The target is a Fur family transcriptional regulator from Alphaproteobacteria, or possibly one domain of it.

Target sequence: MKQVGFAQHDHDACIARAMASAEAYCADNQLRFTPARRRVLEILLEEHRALGAYEVLERLKQEGRGSQPPVAYRCLDFLVTHGFVHRIERLNAFIACLQPHANHFPAFLICRVCDSVAETTSSPSKGLLGSAAKAAGFVIEQTVVEAVGICPDCRDSGVPS

Starting binder, a 90-residue minibinder: QPVSREEVEALFEELFRRLGRNGSPEEIRILRRFYRLFLENPDLSDFIFEILKSFKNGELTSKEFEFEVRDLESHVRRRRRRRRRRRRRQ

Folding the sequences together gives this model.
Amino acid sequence: MKQVGFAQHDHDACIARAMASAEAYCADNQLRFTPARRRVLEILLEEHRALGAYEVLERLKQEGRGSQPPVAYRCLDFLVTHGFVHRIERLNAFIACLQPHANHFPAFLICRVCDSVAETTSSPSKGLLGSAAKAAGFVIEQTVVEAVGICPDCRDSGVPS
Amino acid sequence: QPVSREEVEALFEELFRRLGRNGSPEEIRILRRFYRLFLENPDLSDFIFEILKSFKNGELTSKEFEFEVRDLESHVRRRRRRRRRRRRRQ
């Protein structure tokens, strides 16, 4: 498993595993994982970058799935609500979570040059946030971290800031 | 198959009239932003027409309409940034 989503060769196996996990989760929780919801999640998993609703709808249209503007939005809303997808506020766009429901502390590394996104895990109990929470008697149950930088490919190509 | 500019303009005019009577200031501002986006991005005309049609027909709430406008603005912004980066590399 690659810790960041910048390498390609194991990508198809990763998608298949994530989709199987999503199927199992929806079955266990009595959630309707419709063909449209399934395909939207799959589209997001196929990309190493965040996609907007327009981009998702365009992909669905290319596949002949009779797409209307509300379809993508409502699929994305379902997926965000149930933890399969994270909305990246900086980009007003969406990324699939690689370990939904198991990773309470996701961190998304966003390249400001190419918009590629990699998922990893933060350690909130060990930093300044964890210390402040402990002092306040606050138990951190979940965090989401968005970090902006330059990915290795863009750094190595000499991209100006 | 592509929608004509006149068809899109007609739908904008109809929605401006409707919101002028019964719309909030925020809804009117969002529709104006969308109209500007349409004028600046002719390649998006078919998609813009579908959003307007869905809003007119009650298939989108005002909140969903605002989301669609913001989403398309963000897409255009990201696309322009990618095009500028490619020109600088060449």

The site spans a helical face of the target around Tyr54, Pro69 and Tyr73, the strand residues Arg87 and Phe94, and loops bearing Val113 and Val159. All structures and binding effects described here are computed, not measured. Each variant makes swaps in the best design so far and is compared with it.

What happens when the binder takes Phe47→Ile and Phe67→Val?

Predicted affinity decreases sharply, and the starting design stays. Phe47 lies against the target's Tyr54 and Leu57, and Phe67 against its Ala53, Tyr73, Arg87 and Phe94. The variant yields no reliable binding pose. Smaller, branched side chains may underfill these surfaces, though neither swap can be blamed individually.

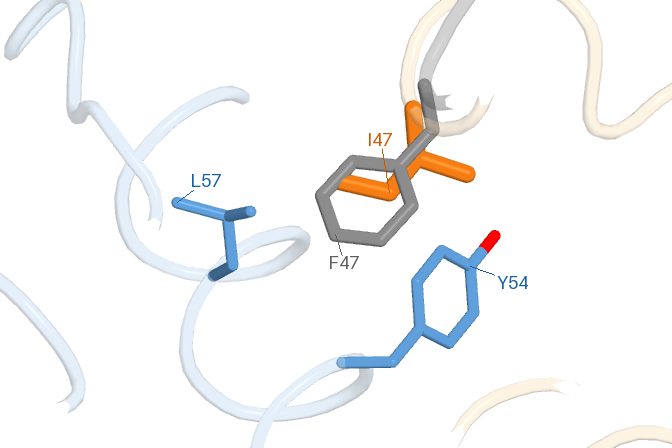
Phe47→Ile beside target Tyr54 and Leu57, with the old side chain gray, the new one orange and target residues blue. These views use one predicted model apiece and draw its polar contacts as dashes; the text goes by what most predictions agree on, which may be fewer bonds.

How do Glu26→Arg, Lys56→Arg and Arg85→Phe fare?

They come out ahead in the prediction, and all are kept. Positions 26 and 56 make no lasting target contact. Phe85 gives up arginine's hydrogen bond to the backbone of target Val113 but packs against both Val113 and Val159, a plausible nonpolar match. Binder Arg78 also gains a salt bridge to target Asp115. Which swap matters is unresolved.

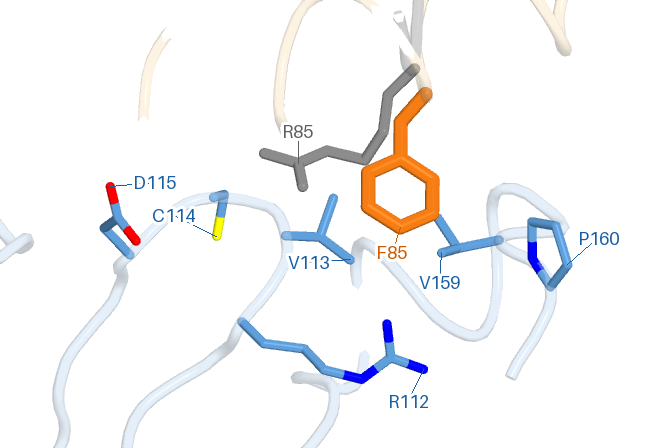
Arg85→Phe near target Val113 and Val159.

What about Phe47→Tyr with His75→Tyr?

The pair is predicted to strengthen binding and is carried forward. Tyr47 retains the contacts with target Tyr54, Leu57 and Pro69. Tyr75 still rests on target Tyr54 and Glu55, without histidine's hydrogen bond to Glu55. Binder Ser74 replaces Arg78 in bonding to the backbone of target Leu91. Larger rings may cover target Tyr54 better, but the contacts do not settle this.

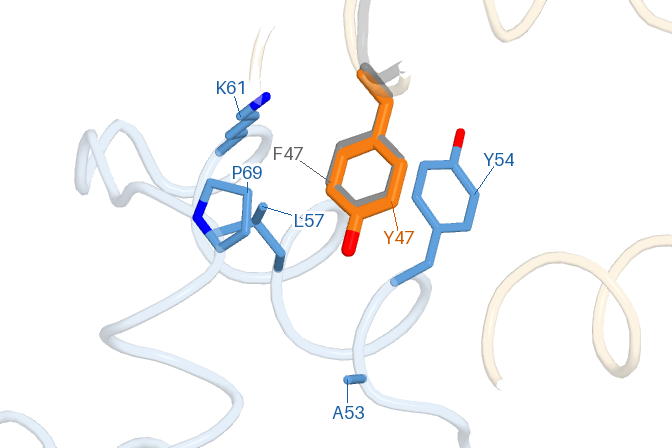
Phe47→Tyr near target Tyr54, Leu57 and Pro69.

What follows from Tyr47→Phe and Leu60→Lys?

This variant underperforms badly in silico and is dropped. No trustworthy pose emerges. Phenylalanine served at position 47 earlier, so suspicion falls on Lys60, which puts a charge where leucine meets the target's nonpolar Pro70. That remains an inference, since the swaps come together.

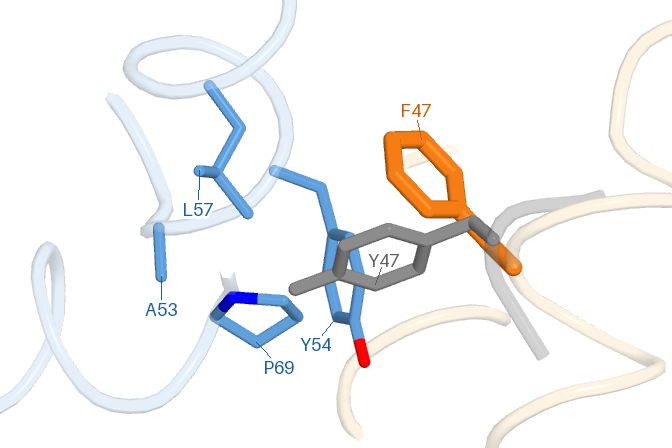
Tyr47→Phe near target Tyr54, Leu57 and Pro69.

Does Glu27→Gly matter?

It is predicted to be harmless but no help, and is not kept. This position in the binder's second helix has no steady target contact with either residue.

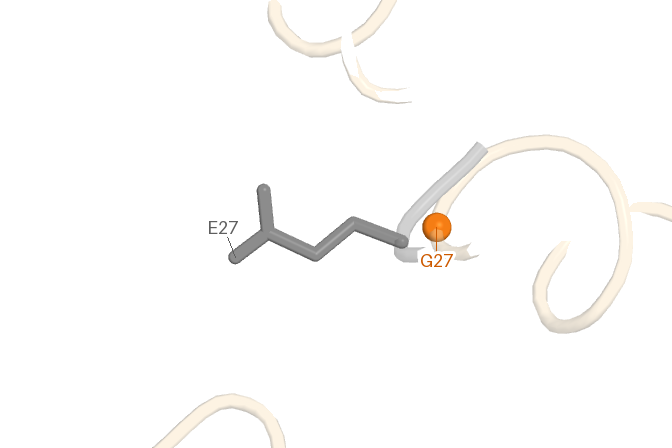
Glu27→Gly, with no target residue close enough to draw.

What does Glu68→Leu do?

Predicted affinity increases, making this the best design so far. Glutamate only grazes target Pro69 and Tyr73, and leucine brushes those plus Ala53. Elsewhere, binder Ser54 settles against target Pro70, while binder Phe67 loses touch with Ala53. With such light contacts, the benefit may come from removing a charge beside a largely nonpolar patch.

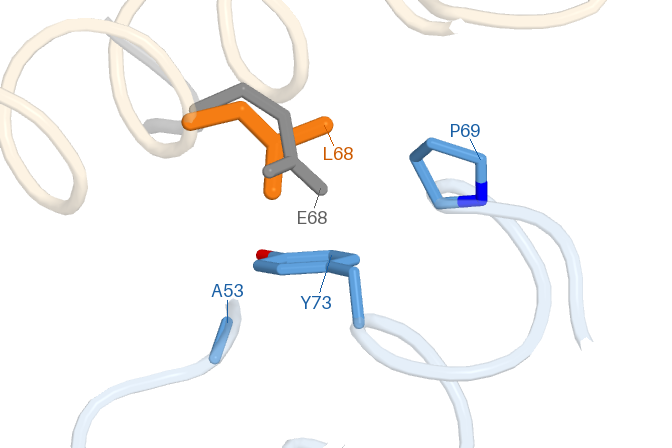
Glu68→Leu near target Ala53, Pro69 and Tyr73.

How does the binder respond to Ser54→Asn?

Predicted affinity holds level, so serine stays. Both small polar side chains sit against target Pro70, and the amide adds no new contact.

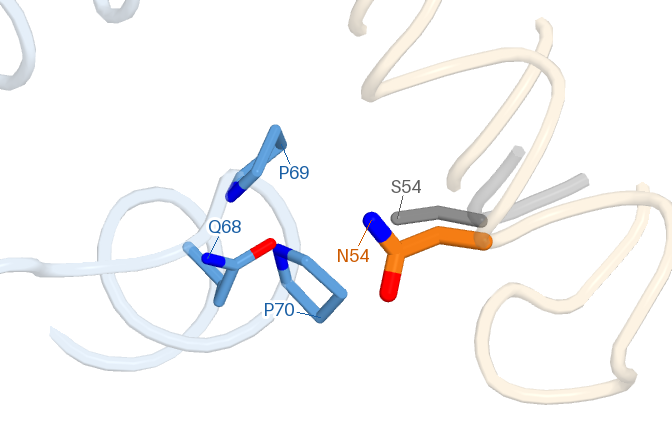
Ser54→Asn near target Gln68, Pro69 and Pro70.

And if Phe85→Arg is paired with Arg89→Pro?

The prediction is a near tie, and neither is adopted. Arg85 packs against target Val113 and Cys114 instead of Val113 and Val159. Pro89 loses a faint contact with target Ser157, and binder Arg81 loses its hydrogen bond to the backbone of target Arg112. Phe85 therefore looks dispensable, a caution against crediting it for the earlier gain.

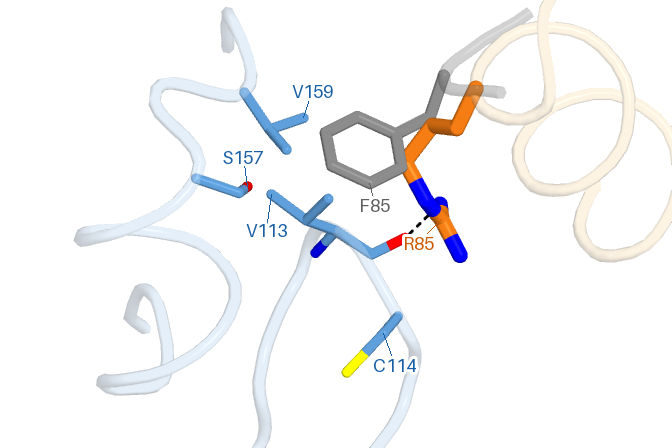
Phe85→Arg near target Val113, Cys114 and Val159.

What is the effect of Ile30→Ala?

It proves neutral in silico and is set aside. Neither side chain engages the target, so trimming this one removes no interface packing.

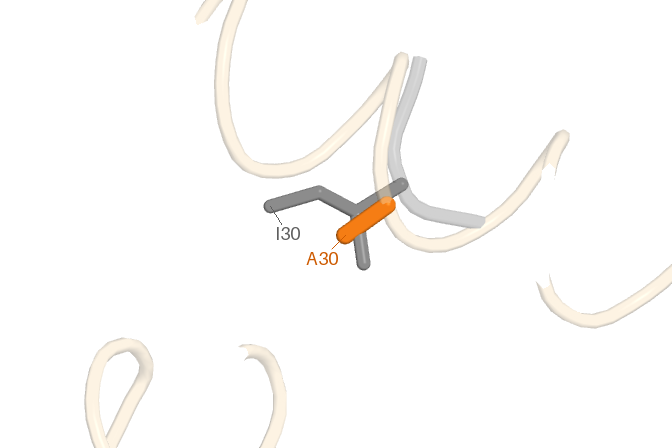
Ile30→Ala, with no target residue within drawing range.

Where do Leu15→Val, Lys53→Gln and Arg87→Glu leave the binder?

Predicted binding is about the same, and none is retained. These binder positions lack steady target contacts before and after. Binder Arg89 gains a hydrogen bond to the backbone of target Ser157, without evident benefit.

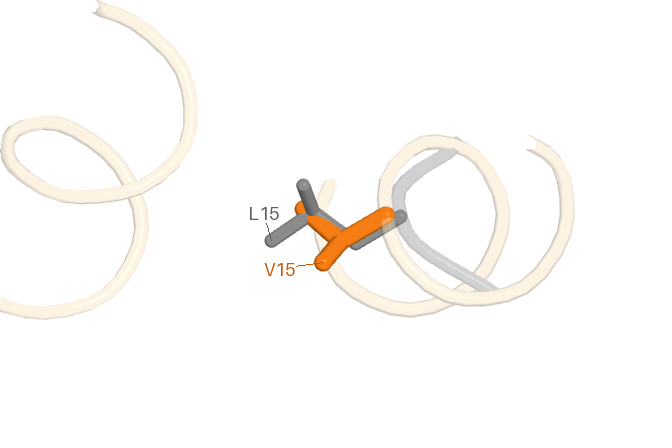
Leu15→Val, with no target residue near enough to show.

How do Leu68→Ile and Tyr75→Leu compare?

They come out far behind in the prediction and are discarded. Ile68 packs on target Tyr73 but no longer brushes Ala53 or Pro69, and binder Glu50 also leaves Pro69. Leu75 still meets target Tyr54 and Glu55. Losing the flat ring that histidine and tyrosine both offer may hurt, as may isoleucine's poorer fit in a helix, but the contacts alone hardly explain so large a drop.

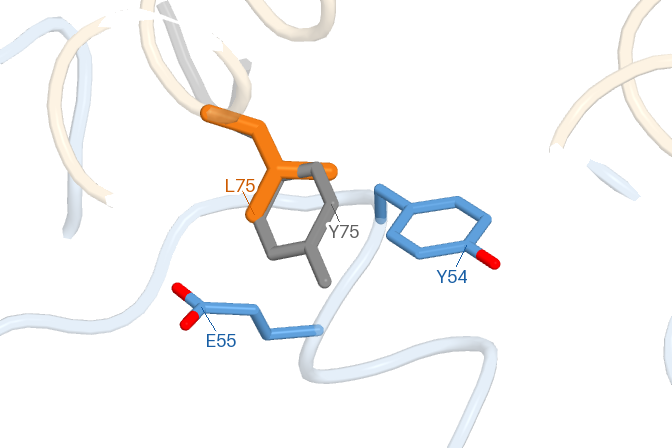
Tyr75→Leu beside target Tyr54 and Glu55.

What comes of Arg77→Glu?

The charge reversal is predicted to be harmless, with no gain, so arginine stays. Neither residue holds on to the target. Binder Arg78 moves away from target Arg49 and takes back the Leu91 backbone bond from binder Ser74, to little apparent effect.

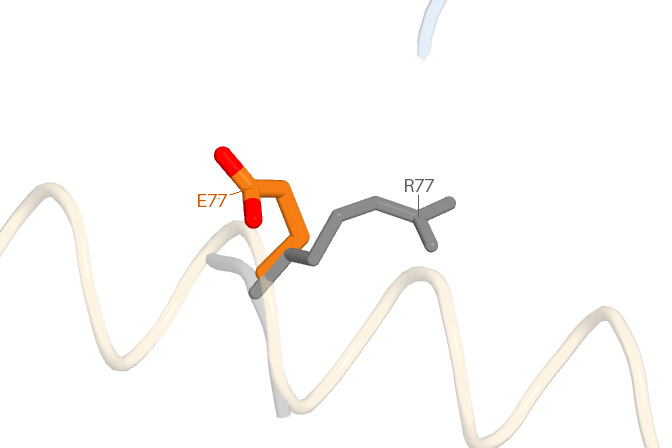
Arg77→Glu, with no target residue in drawing distance.

What if Phe34→Leu, Glu50→Gln and Arg89→Pro are combined?

Predicted affinity barely moves, and the swaps are not carried forward. Gln50 keeps the packing on target Pro69 but loses the salt bridge to target Lys61, which thus appears optional. Position 34 stays out of contact, and Pro89 again sheds only a glancing touch on target Ser157.

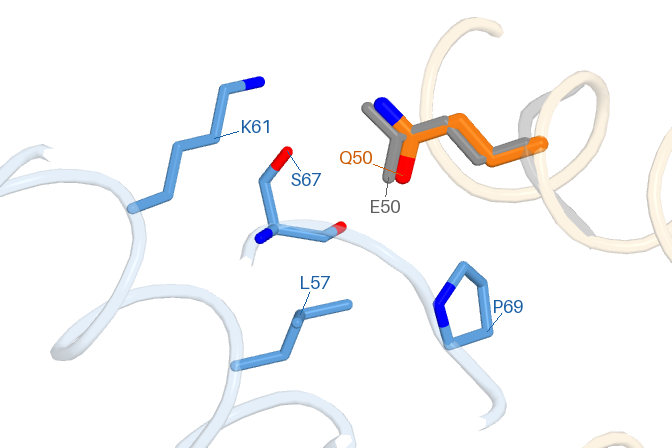
Glu50→Gln near target Lys61 and Pro69.

What do Ile51→His, Phe67→Trp and Leu72→Glu bring?

They are predicted to weaken binding greatly and are rejected. Ile51 had packed on target Pro69, Phe67 on target Tyr73, Arg87 and Phe94, and Leu72 on target Tyr54, but now no dependable pose is found. Polar groups may suit these nonpolar contacts poorly, and tryptophan may be too bulky. No single cause is isolated.

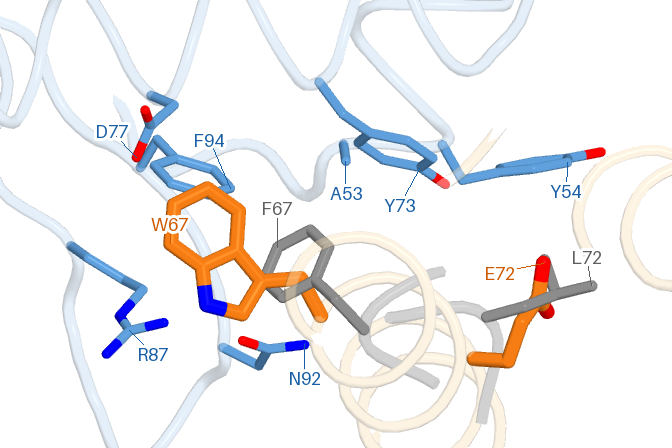
Phe67→Trp and Leu72→Glu near target Tyr54, Tyr73, Arg87 and Phe94.

How about Glu50→Met, Arg78→Asn and Phe85→Tyr?

The variant draws level in silico and is not adopted. Met50 trades the salt bridge with target Lys61 for packing on target Gln68, keeping Pro69. Asn78 loses the salt bridge to target Glu55 and only skims Leu91 and Asp115, but escapes the like charge of target Arg49. Tyr85 keeps both valine contacts and hydrogen-bonds to target Ser157. Gains and losses may cancel.

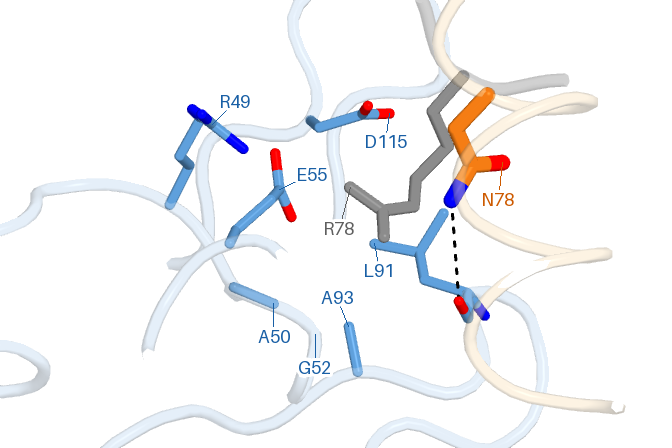
Arg78→Asn near target Arg49, Glu55, Leu91 and Asp115.

The overall best design carries Glu26→Arg, Phe47→Tyr, Lys56→Arg, Glu68→Leu, His75→Tyr and Arg85→Phe. It far outperforms the start in silico, with a confidently modelled interface.

Final sequence: QPVSREEVEALFEELFRRLGRNGSPREIRILRRFYRLFLENPDLSDYIFEILKSFRNGELTSKEFEFLVRDLESYVRRRRRRRRFRRRRQ

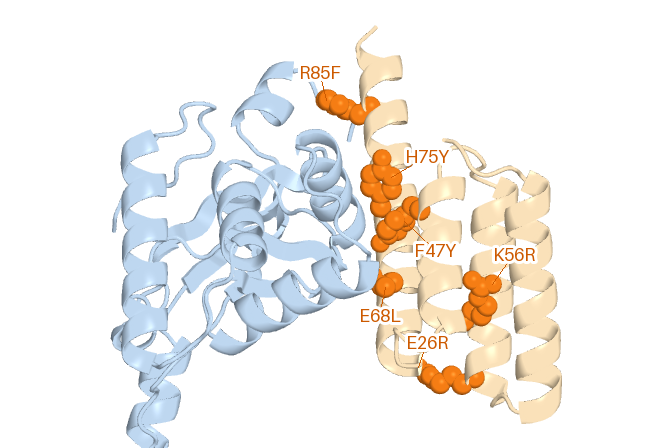
The final complex, with the target pale blue, the binder pale orange and changed side chains as orange spheres.

What, then, does this target want from a binder?

The predictions favor aromatic rings at binder positions 47 and 75, with Leu44 and Leu72, around target Tyr54. They favor nonpolar Ile51 and Leu60 on the target's Pro69 and Pro70, and Phe67 against its Tyr73, Arg87 and Phe94. Leucine over glutamate at 68 is the only gain traced to a single swap. Binder Glu64 pairs with target Arg74, and binder Asp71 bonds to the backbone of target Ala53 and Tyr54, though neither was varied.

Binder positions 50, 54, 78, 85 and 89 appear more forgiving. The changes to avoid, judging from combined swaps, are shrinking the rings at 47, 67 and 75, enlarging Phe67, and putting polar or charged side chains at 51, 60 or 72.